# Nanobody variants against a Pseudomonas response regulator

The target is a response regulator from Pseudomonas.

Target sequence: MHTGSGRILIVSKNPSTLFAYARTLNHLGYFLLCLCNNVSEVVDALEAGKHFEYLVYDAFDLPNDAENLKLFTRYRAILSVVAIADVNSQQRQNLILWAKAHDIPLRGVLQTPLRPLELYALIGCGRNGSLLNLPLGA

Starting nanobody, numbered sequentially rather than by an antibody scheme: EVQLVESGGGLVQPGRSLTLSCAASGSDSSRSLQGWYRQAPGKQRELVAAIWKTSPYYADSVKGRFTISRDNAKNSIYLQMNSLRPEDTALYYCARFASGRDFRLYWGQGTQVTVSS

The predicted pose of the binder on its target:
Amino acid sequence: MHTGSGRILIVSKNPSTLFAYARTLNHLGYFLLCLCNNVSEVVDALEAGKHFEYLVYDAFDLPNDAENLKLFTRYRAILSVVAIADVNSQQRQNLILWAKAHDIPLRGVLQTPLRPLELYALIGCGRNGSLLNLPLGA
Amino acid sequence: EVQLVESGGGLVQPGRSLTLSCAASGSDSSRSLQGWYRQAPGKQRELVAAIWKTSPYYADSVKGRFTISRDNAKNSIYLQMNSLRPEDTALYYCARFASGRDFRLYWGQGTQVTVSS
């Protein structure tokens, strides 16, 4: 049973986003991170037998990324998925319904640009006793 | 533990160039994600350039003027800053995510770049 902390996989094509998300996660007490810049690196991590409490999928775009996410979840090594996307209310609902239809363990959809408190609300509950662990510049 | 030391800052006139260096000391098995941030007075720290393996990234405000590079033998990264403008004035920090079991962010103490006539 995973209570508290686990490994987090982050995939983003943009290195500045990888920096920002990793910095946010460090401030939230997560240090077991696997950063990936592309689909191939995610597959490599999953094929290496690693298990992840969360997959944080940056800039998720349902038409273009659906097959990738289905592939990743077939490894049965990802407990929950957080999609970070630029979506309106209808697109958000469509993504949620799509995830249910395909047995994707979607925990939530966060709007770009990522707000640290929103990420904390989804994955920080029960890990730290403090709600004051906010990302800081230095 | 990794310590990062920046150097190469200074006072320069607009249009001139500077090269910033960041040397890492201590034990570090990963150099996957490294970069340069800057912080101007009264502003938030912003990413200027980053390097993922061999792939660079640049903020729009510096594209075409700044170049990030890496020398693994010296455990160092560099920021070549050409055509400097007054708005580039800031404290420049290098940052590195060490990779391994713990993926921790390390910061240098910063080097000041001031561009003024």
């Amino acid at each position: 049973m995973h209570t508290g902390s686990g490994r987090i996989l982050i995939v983003s094509k943009n290195p500045s986003t990888l920096f920002a998300y990793a910095r946010t996660l460090n401030h939230l007490g997560y240090f077991l991170l696997c950063l990936c810049n592309n689909v191939s690196e995610v597959v490599d991590a999953l094929e290496a037998g690693k298990h992840f409490e969360y997959l944080v999928y940056d800039a998720f775009d349902l038409p273009n990324d659906a097959e990738n996410l289905k592939l990743f979840t077939r490894y049965r090594a990802i407990l929950s998925v957080v999609a970070i996307a630029d979506v309106n209310s209808q697109q958000r609902q469509n993504l949620i319904l799509w995830a249910k239809a395909h047995d994707i363990p979607l925990r939530g959809v966060l709007q770009t640009p990522l707000r640290p408190l929103e990420l904390y609300a989804l994955i920080g509950c029960g890990r730290n006793g403090s709600l004051l662990n906010l990302p800081l510049g230095a | 533990e990794v310590q990062l030391v920046e150097s190469g800052g200074g006072l320069v006139q607009p249009g001139r160039s500077l090269t910033l260096s960041c040397a890492a000391s201590g034990s570090d098995s990963s150099r996957s994600l490294q970069g340069w941030y800057r912080q101007a007075p009264g502003k938030q720290r912003e990413l200027v350039a980053a390097i993922w393996k061999t792939s660079p990234y640049y903020a729009d405000s510096v594209k075409g003027r700044f170049t990030i590079s890496r020398d693994n033998a010296k455990n160092s990264i560099y920021l070549q800053m050409n055509s400097l403008r007054p708005e580039d004035t800031a404290l420049y920090y290098c940052a590195r995510f060490a990779s391994g079991r713990d993926f921790r962010l390390y910061w240098g103490q910063g080097t000041q770049v001031t561009v003024s006539s």

All structures and changes in binding described here are computed, and none has been checked by experiment.

## The CDR loops around target Pro15 and Phe31

The first design changes binder tryptophan 52 to glutamine and phenylalanine 97 to tryptophan. Trp52, in CDR2, lies against target Pro15, Leu35, Asn37 and Glu41, while Phe97, in CDR3, rests on target Ala22. The pair is predicted to destabilize the complex severely. No reliable binding geometry emerges, so there are no new contacts to inspect. Losing a broad aromatic surface at 52 or crowding the target helix at 97 could each be responsible.

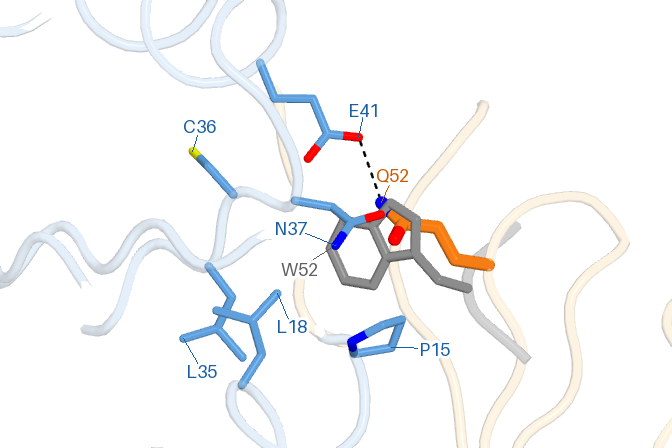
Binder tryptophan 52 to glutamine, with the old side chain in gray, the new in orange, and target residues including Pro15, Leu35, Asn37 and Glu41 in blue. Only one of the repeated predictions is pictured each time, with dashes for its possible hydrogen bonds; the discussion ignores those that don't recur across predictions.

Again from the starting sequence, binder aspartate 102 is changed to valine. This CDR3 aspartate only grazes target Phe31. A large stabilization of the complex is predicted, making this the best design so far. Val102 now sits against the Phe31 ring, which probably suits a small hydrocarbon better than a carboxylate that is costly to strip of water. Elsewhere, binder Leu33 reaches target Leu35, binder Ser55 hydrogen-bonds to target Asn37, and binder Phe97 meets target Arg23.

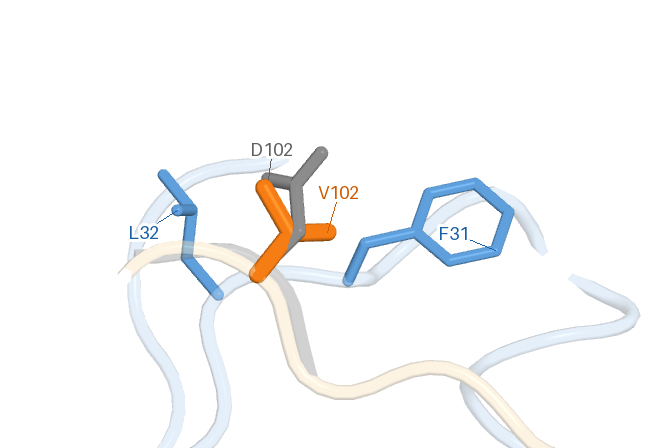
Binder aspartate 102 to valine, beside target Phe31 and Leu32.

With Val102 carried forward, the next design changes leucine 33 to valine and glutamine 34 to methionine in CDR1. Binder Leu33 nestles among target Pro15, Leu18, Phe19 and Leu35, whereas Gln34 merely brushes Phe19. These substitutions are predicted to destabilize the complex greatly, and the nanobody cannot be placed with confidence. Valine may be too short to fill this hydrophobic patch, though the methionine could also contribute.

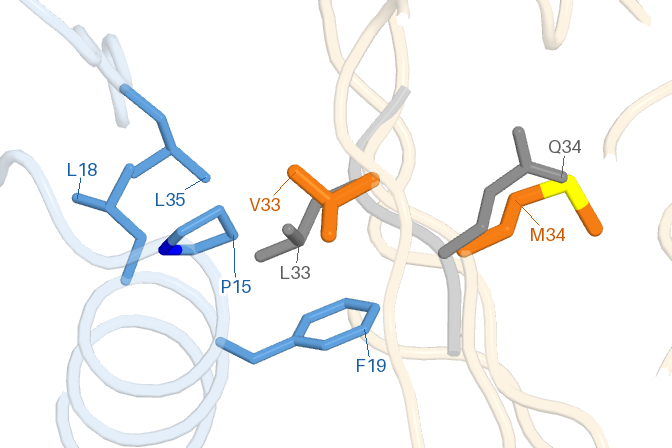
Binder leucine 33 to valine and glutamine 34 to methionine, with target Pro15, Leu18, Phe19 and Leu35.

## The polar rim and the aromatic ring of CDR2

Binder lysine 53 to arginine comes together with arginine 101 to aspartate. Lys53, in CDR2, forms a salt bridge with target Glu41, and Arg101, in CDR3, hardly reaches target Leu32. The prediction is a less stable complex than with the best design so far. Arg53 keeps the bridge and Asp101 gains bridges to target Arg7 and Lys50, but binder Val102 leaves target Phe31 and binder Ser55 loses its bond to target Asn37. The new ion pairs may draw CDR3 away from more valuable nonpolar packing.

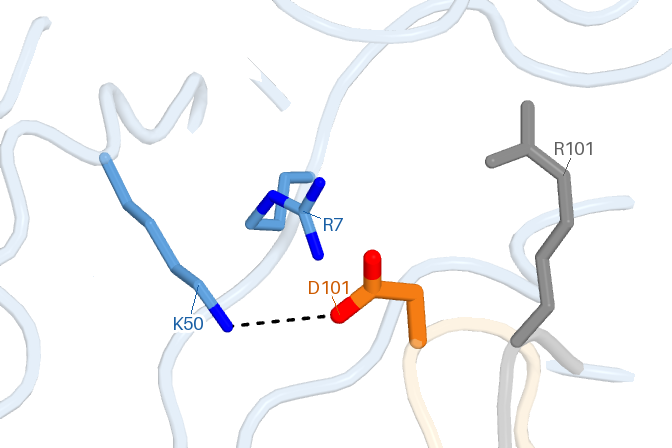
Binder arginine 101 to aspartate, with target Arg7 and Lys50.

Binder tryptophan 52 to phenylalanine is tried alone. In the best design so far, the indole covers target Pro15, Leu18, Leu35 and Asn37. Predicted stability is essentially unchanged, and the substitution is not adopted. Phe52 touches the same residues and adds target Cys36, while binder Ala50 slips off target Pro15. The smaller ring apparently does much the same job.

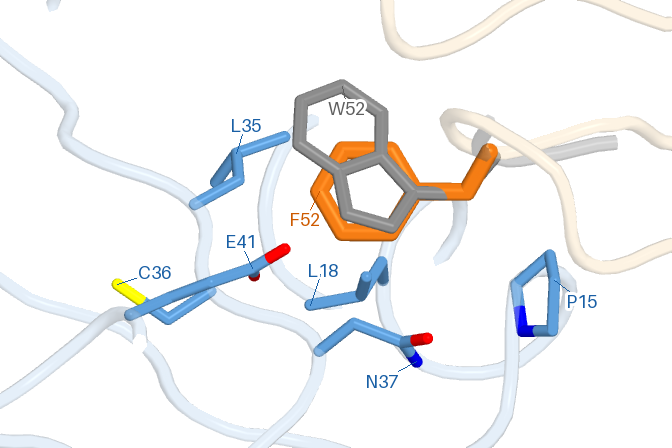
Binder tryptophan 52 to phenylalanine, among target Pro15, Leu18, Leu35, Cys36, Asn37 and Glu41.

## CDR3 along the target helix and the Phe31 loop

Another single substitution takes binder arginine 104 to serine. The arginine lies against target Phe31. This change is predicted to destabilize the complex sharply, leaving no dependable pose. Arginine's long chain and flat guanidinium group can both cover an aromatic ring, and serine probably lacks the reach to replace them.

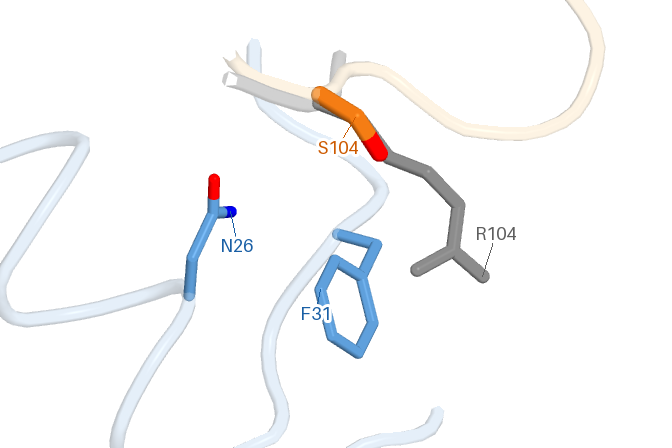
Binder arginine 104 to serine, near target Asn26 and Phe31.

The next design combines binder phenylalanine 97 to isoleucine with valine 102 to isoleucine. Phe97 spans Phe19, Ala22 and Arg23 on the target helix, and Val102 contacts target Phe31. Strong destabilization of the complex is predicted, with no trustworthy arrangement of the partners. Both replacements are hydrophobic, so shape is the likelier problem: a branched chain may substitute poorly for the flat ring at 97, or position 102 may have little spare room.

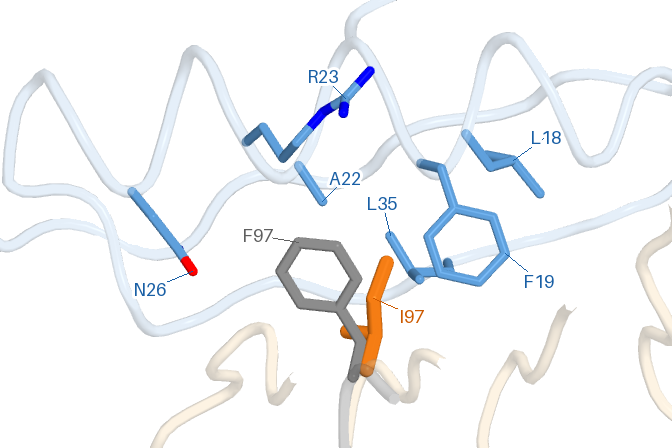
Binder phenylalanine 97 to isoleucine, with target residues including Phe19, Ala22 and Arg23.

Binder valine 102 to leucine is then paired with leucine 105 to phenylalanine. Val102 leans on target Phe31, while Leu105 lies along target Arg23 and hydrogen-bonds through its backbone to target Asn26. Together they are predicted to destabilize the complex heavily. The pose is too uncertain to read. Both side chains grow, which might disturb the seating of CDR3, but their effects cannot be separated.

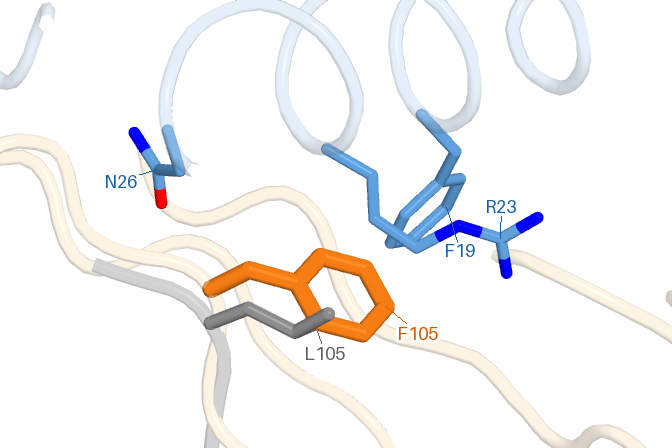
Binder leucine 105 to phenylalanine, with target Phe19, Arg23 and Asn26.

Still in CDR3, phenylalanine 97 to tyrosine accompanies arginine 101 to leucine. Phe97 contacts target Phe19, Ala22 and Arg23, and Arg101 only skims target Leu32. The complex is predicted to be far less stable. Tyr97 packs against target Phe19, Ala22 and Leu35, and hydrogen-bonds to Asn26 and the backbone of Ala22 and Arg23. Leu101 makes little contact. Meanwhile binder Ala50, Trp52 and Ser55 lose their respective contacts with target Pro15, Leu18 and Asn37. Accommodating the hydroxyl may shift the nanobody at the expense of CDR2, although the loss of Arg101 could matter too.

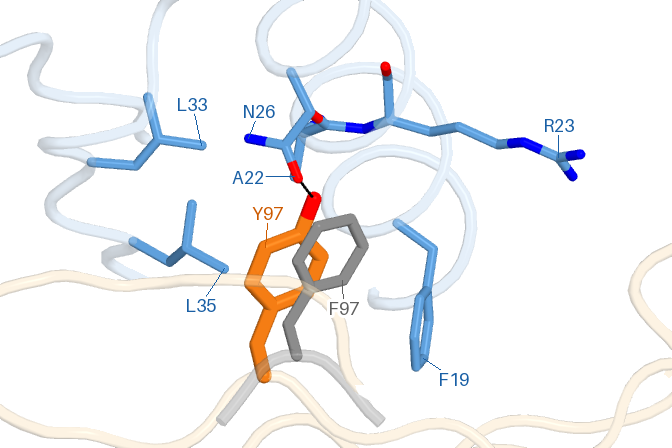
Binder phenylalanine 97 to tyrosine, with target residues including Phe19, Ala22, Arg23 and Asn26.

## Around target Phe19

Binder glutamine 34 to aspartate alters a CDR1 residue that has only glancing contact with target Phe19. It is predicted to destabilize the complex and is set aside. Asp34 is just as peripheral. Binder Leu47 gains contact with target Phe19 and binder Trp52 loses target Leu18, an exchange that does not clearly explain the result.

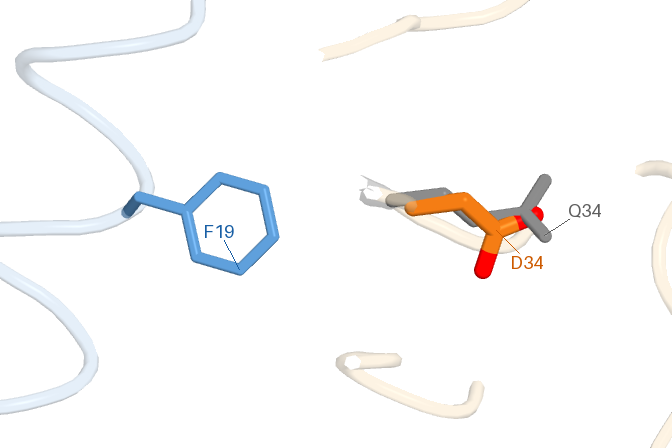
Binder glutamine 34 to aspartate, near target Phe19.

The following design changes binder leucine 33 to asparagine and alanine 95 to proline. Leu33 touches target Pro15, Leu18, Phe19 and Leu35, and Ala95, at the base of CDR3, also meets Phe19. The calculation predicts a major destabilization and gives no credible pose. An amide is probably a poor match for this oily surface, and proline could distort the strand leading into CDR3.

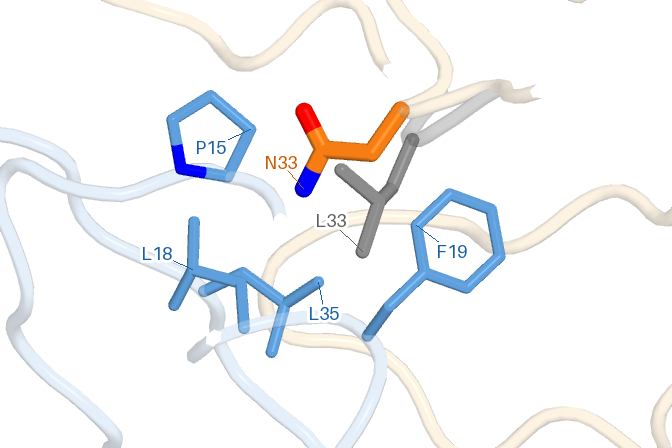
Binder leucine 33 to asparagine, overlaid on the earlier design's pose, with target Pro15, Leu18, Phe19 and Leu35.

## CDR1 and CDR2 between target Pro15 and Asn37

The best design so far still differs from the start only by Val102. To it are added lysine 53 to arginine and proline 56 to threonine, both in CDR2. Lys53 pairs with target Glu41, and Pro56 scarcely contacts target Pro15. This combination is predicted to stabilize the complex, and both substitutions are carried forward. Arg53 retains the salt bridge and lies against target Asn37, while Thr56 stays marginal. Binder Ser55 moves its hydrogen bond from target Asn37 to the backbone of target Lys13, binder Leu47 gains target Phe19, and binder Leu105 loses its bond to target Asn26. Removing proline may let the loop settle differently, or arginine's reach may help, but neither is tested alone.

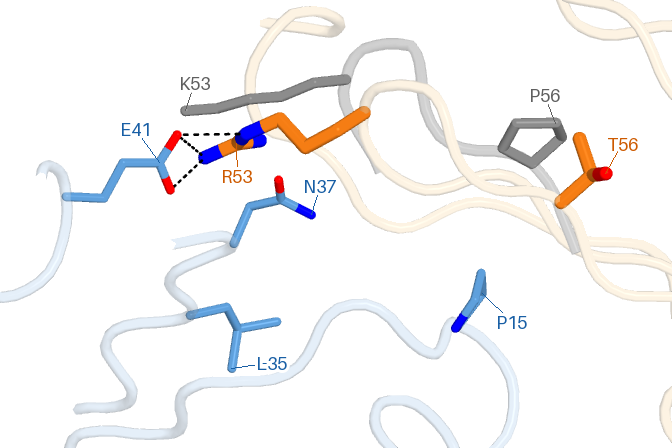
Binder lysine 53 to arginine and proline 56 to threonine, with target Pro15, Leu35, Asn37 and Glu41.

On this background come alanine 50 to leucine and tyrosine 57 to asparagine, also in CDR2. Ala50 touches target Pro15 and Phe19, and Tyr57 rests on target Ser16. The predicted effect is to destabilize the complex. Leu50 adds target Ser16, Asn57 adds Pro15 and a hydrogen bond to target Asn14, and binder Leu105 regains its bond to target Asn26. However, binder Leu47 loses target Ser16 and Phe19, and binder Arg53 leaves target Asn37. The bulkier Leu50 may hold the framework away from the helix, or the tyrosine ring may be missed.

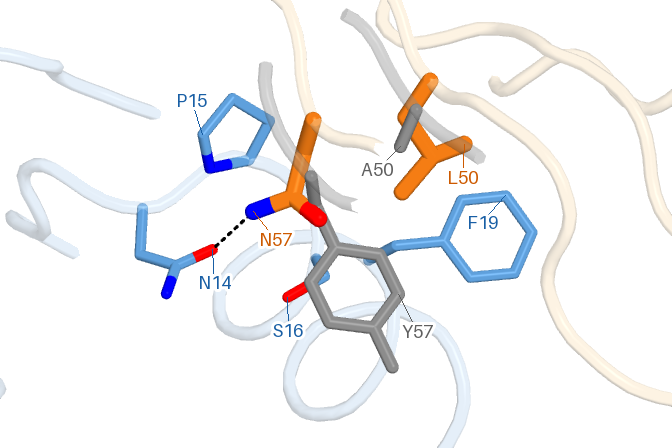
Binder alanine 50 to leucine and tyrosine 57 to asparagine, with target Asn14, Pro15, Ser16 and Phe19.

Binder glutamine 34 to aspartate and tryptophan 52 to phenylalanine now return together. Gln34 still only grazes target Phe19. Trp52 here contacts target Lys13, Pro15, Leu18, Leu35, Cys36 and Asn37, and hydrogen-bonds to the backbone of Ser12. The pair is predicted to stabilize the complex, giving a new best design so far. Phe52 gives up Ser12 and Lys13 but keeps the rest, Asp34 remains peripheral, and binder Ser55 recovers its bond to target Asn37. Neither substitution helped alone earlier, so the benefit seems to depend on their pairing or on Arg53 and Thr56. Perhaps the smaller ring gives Ser55 room in the altered loop.

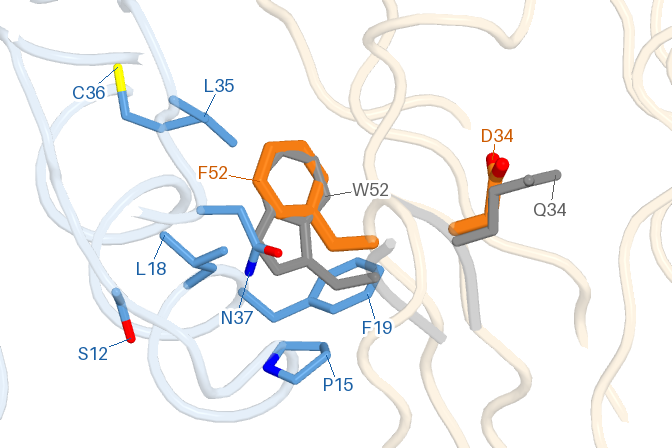
Binder tryptophan 52 to phenylalanine and glutamine 34 to aspartate, with target residues including Pro15, Leu18, Phe19, Leu35 and Asn37.

From that design, binder leucine 33 to valine is combined with serine 55 to threonine. Leu33 contacts target Pro15, Leu18, Phe19 and Leu35. Ser55 touches Pro15 and hydrogen-bonds to target Asn37 and the Lys13 backbone. A large destabilization of the complex is predicted. Val33 no longer reaches Leu35, and Thr55 simply rests against Lys13, without serine's hydrogen bonds. Binder Leu105 gains target Phe19, but framework Tyr37 loses target Phe19 and Arg23. Both the shortened hydrophobic side chain and the lost polar contacts plausibly contribute.

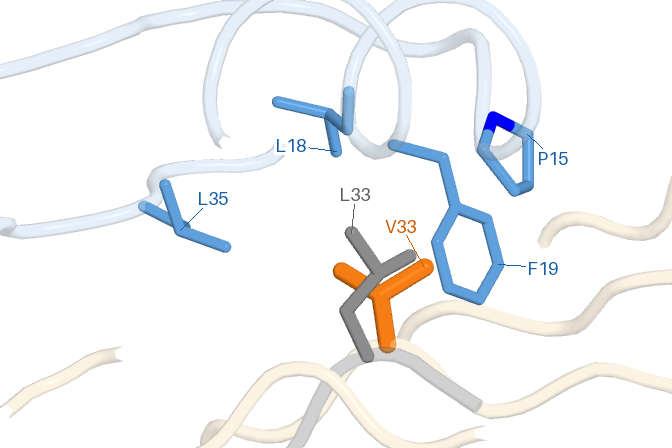
Binder leucine 33 to valine, with target Pro15, Leu18, Phe19 and Leu35.

## The interface as a whole

The best design overall carries Asp34, Phe52, Arg53, Thr56 and Val102. It is predicted to form a much more stable complex than the starting nanobody, and its interface is modelled with confidence.

Its sequence: EVQLVESGGGLVQPGRSLTLSCAASGSDSSRSLDGWYRQAPGKQRELVAAIFRTSTYYADSVKGRFTISRDNAKNSIYLQMNSLRPEDTALYYCARFASGRVFRLYWGQGTQVTVSS

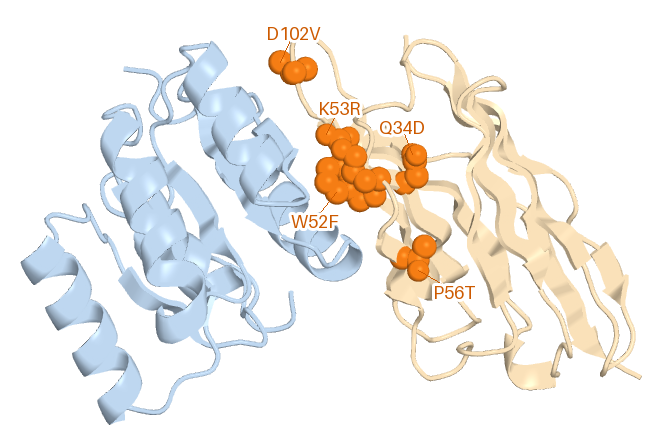
The whole final complex, with the target in pale blue, the binder in pale orange and the side chains that differ from the start as orange spheres.

The predictions favor a close nonpolar fit over target Pro15, Leu18, Phe19 and Leu35. The binder supplies this with leucine at 33 and an aromatic ring at 52, supported by framework Tyr37 and Leu47 and small alanines at 50 and 95. In CDR3 they favor Phe97 and Leu105 against the target helix, with valine at 102 and the long Arg104 against target Phe31. Binder Phe103, never varied, anchors this loop through backbone hydrogen bonds to target Asn26 and Phe31. At the rim, the preferred designs keep a positive residue at 53 for target Glu41 and a hydrogen-bonding serine at 55.

The clearest things to avoid in the binder are aspartate at 102 and serine at 104. Paired substitutions also argue, less directly, against a shorter or polar residue at 33, a nonaromatic one at 52, replacement of Phe97 or Arg101, proline at 95, and extra bulk at 50, 55, 102 or 105. The predictions do not favor new salt bridges or hydrogen bonds that come at the cost of the existing hydrophobic packing.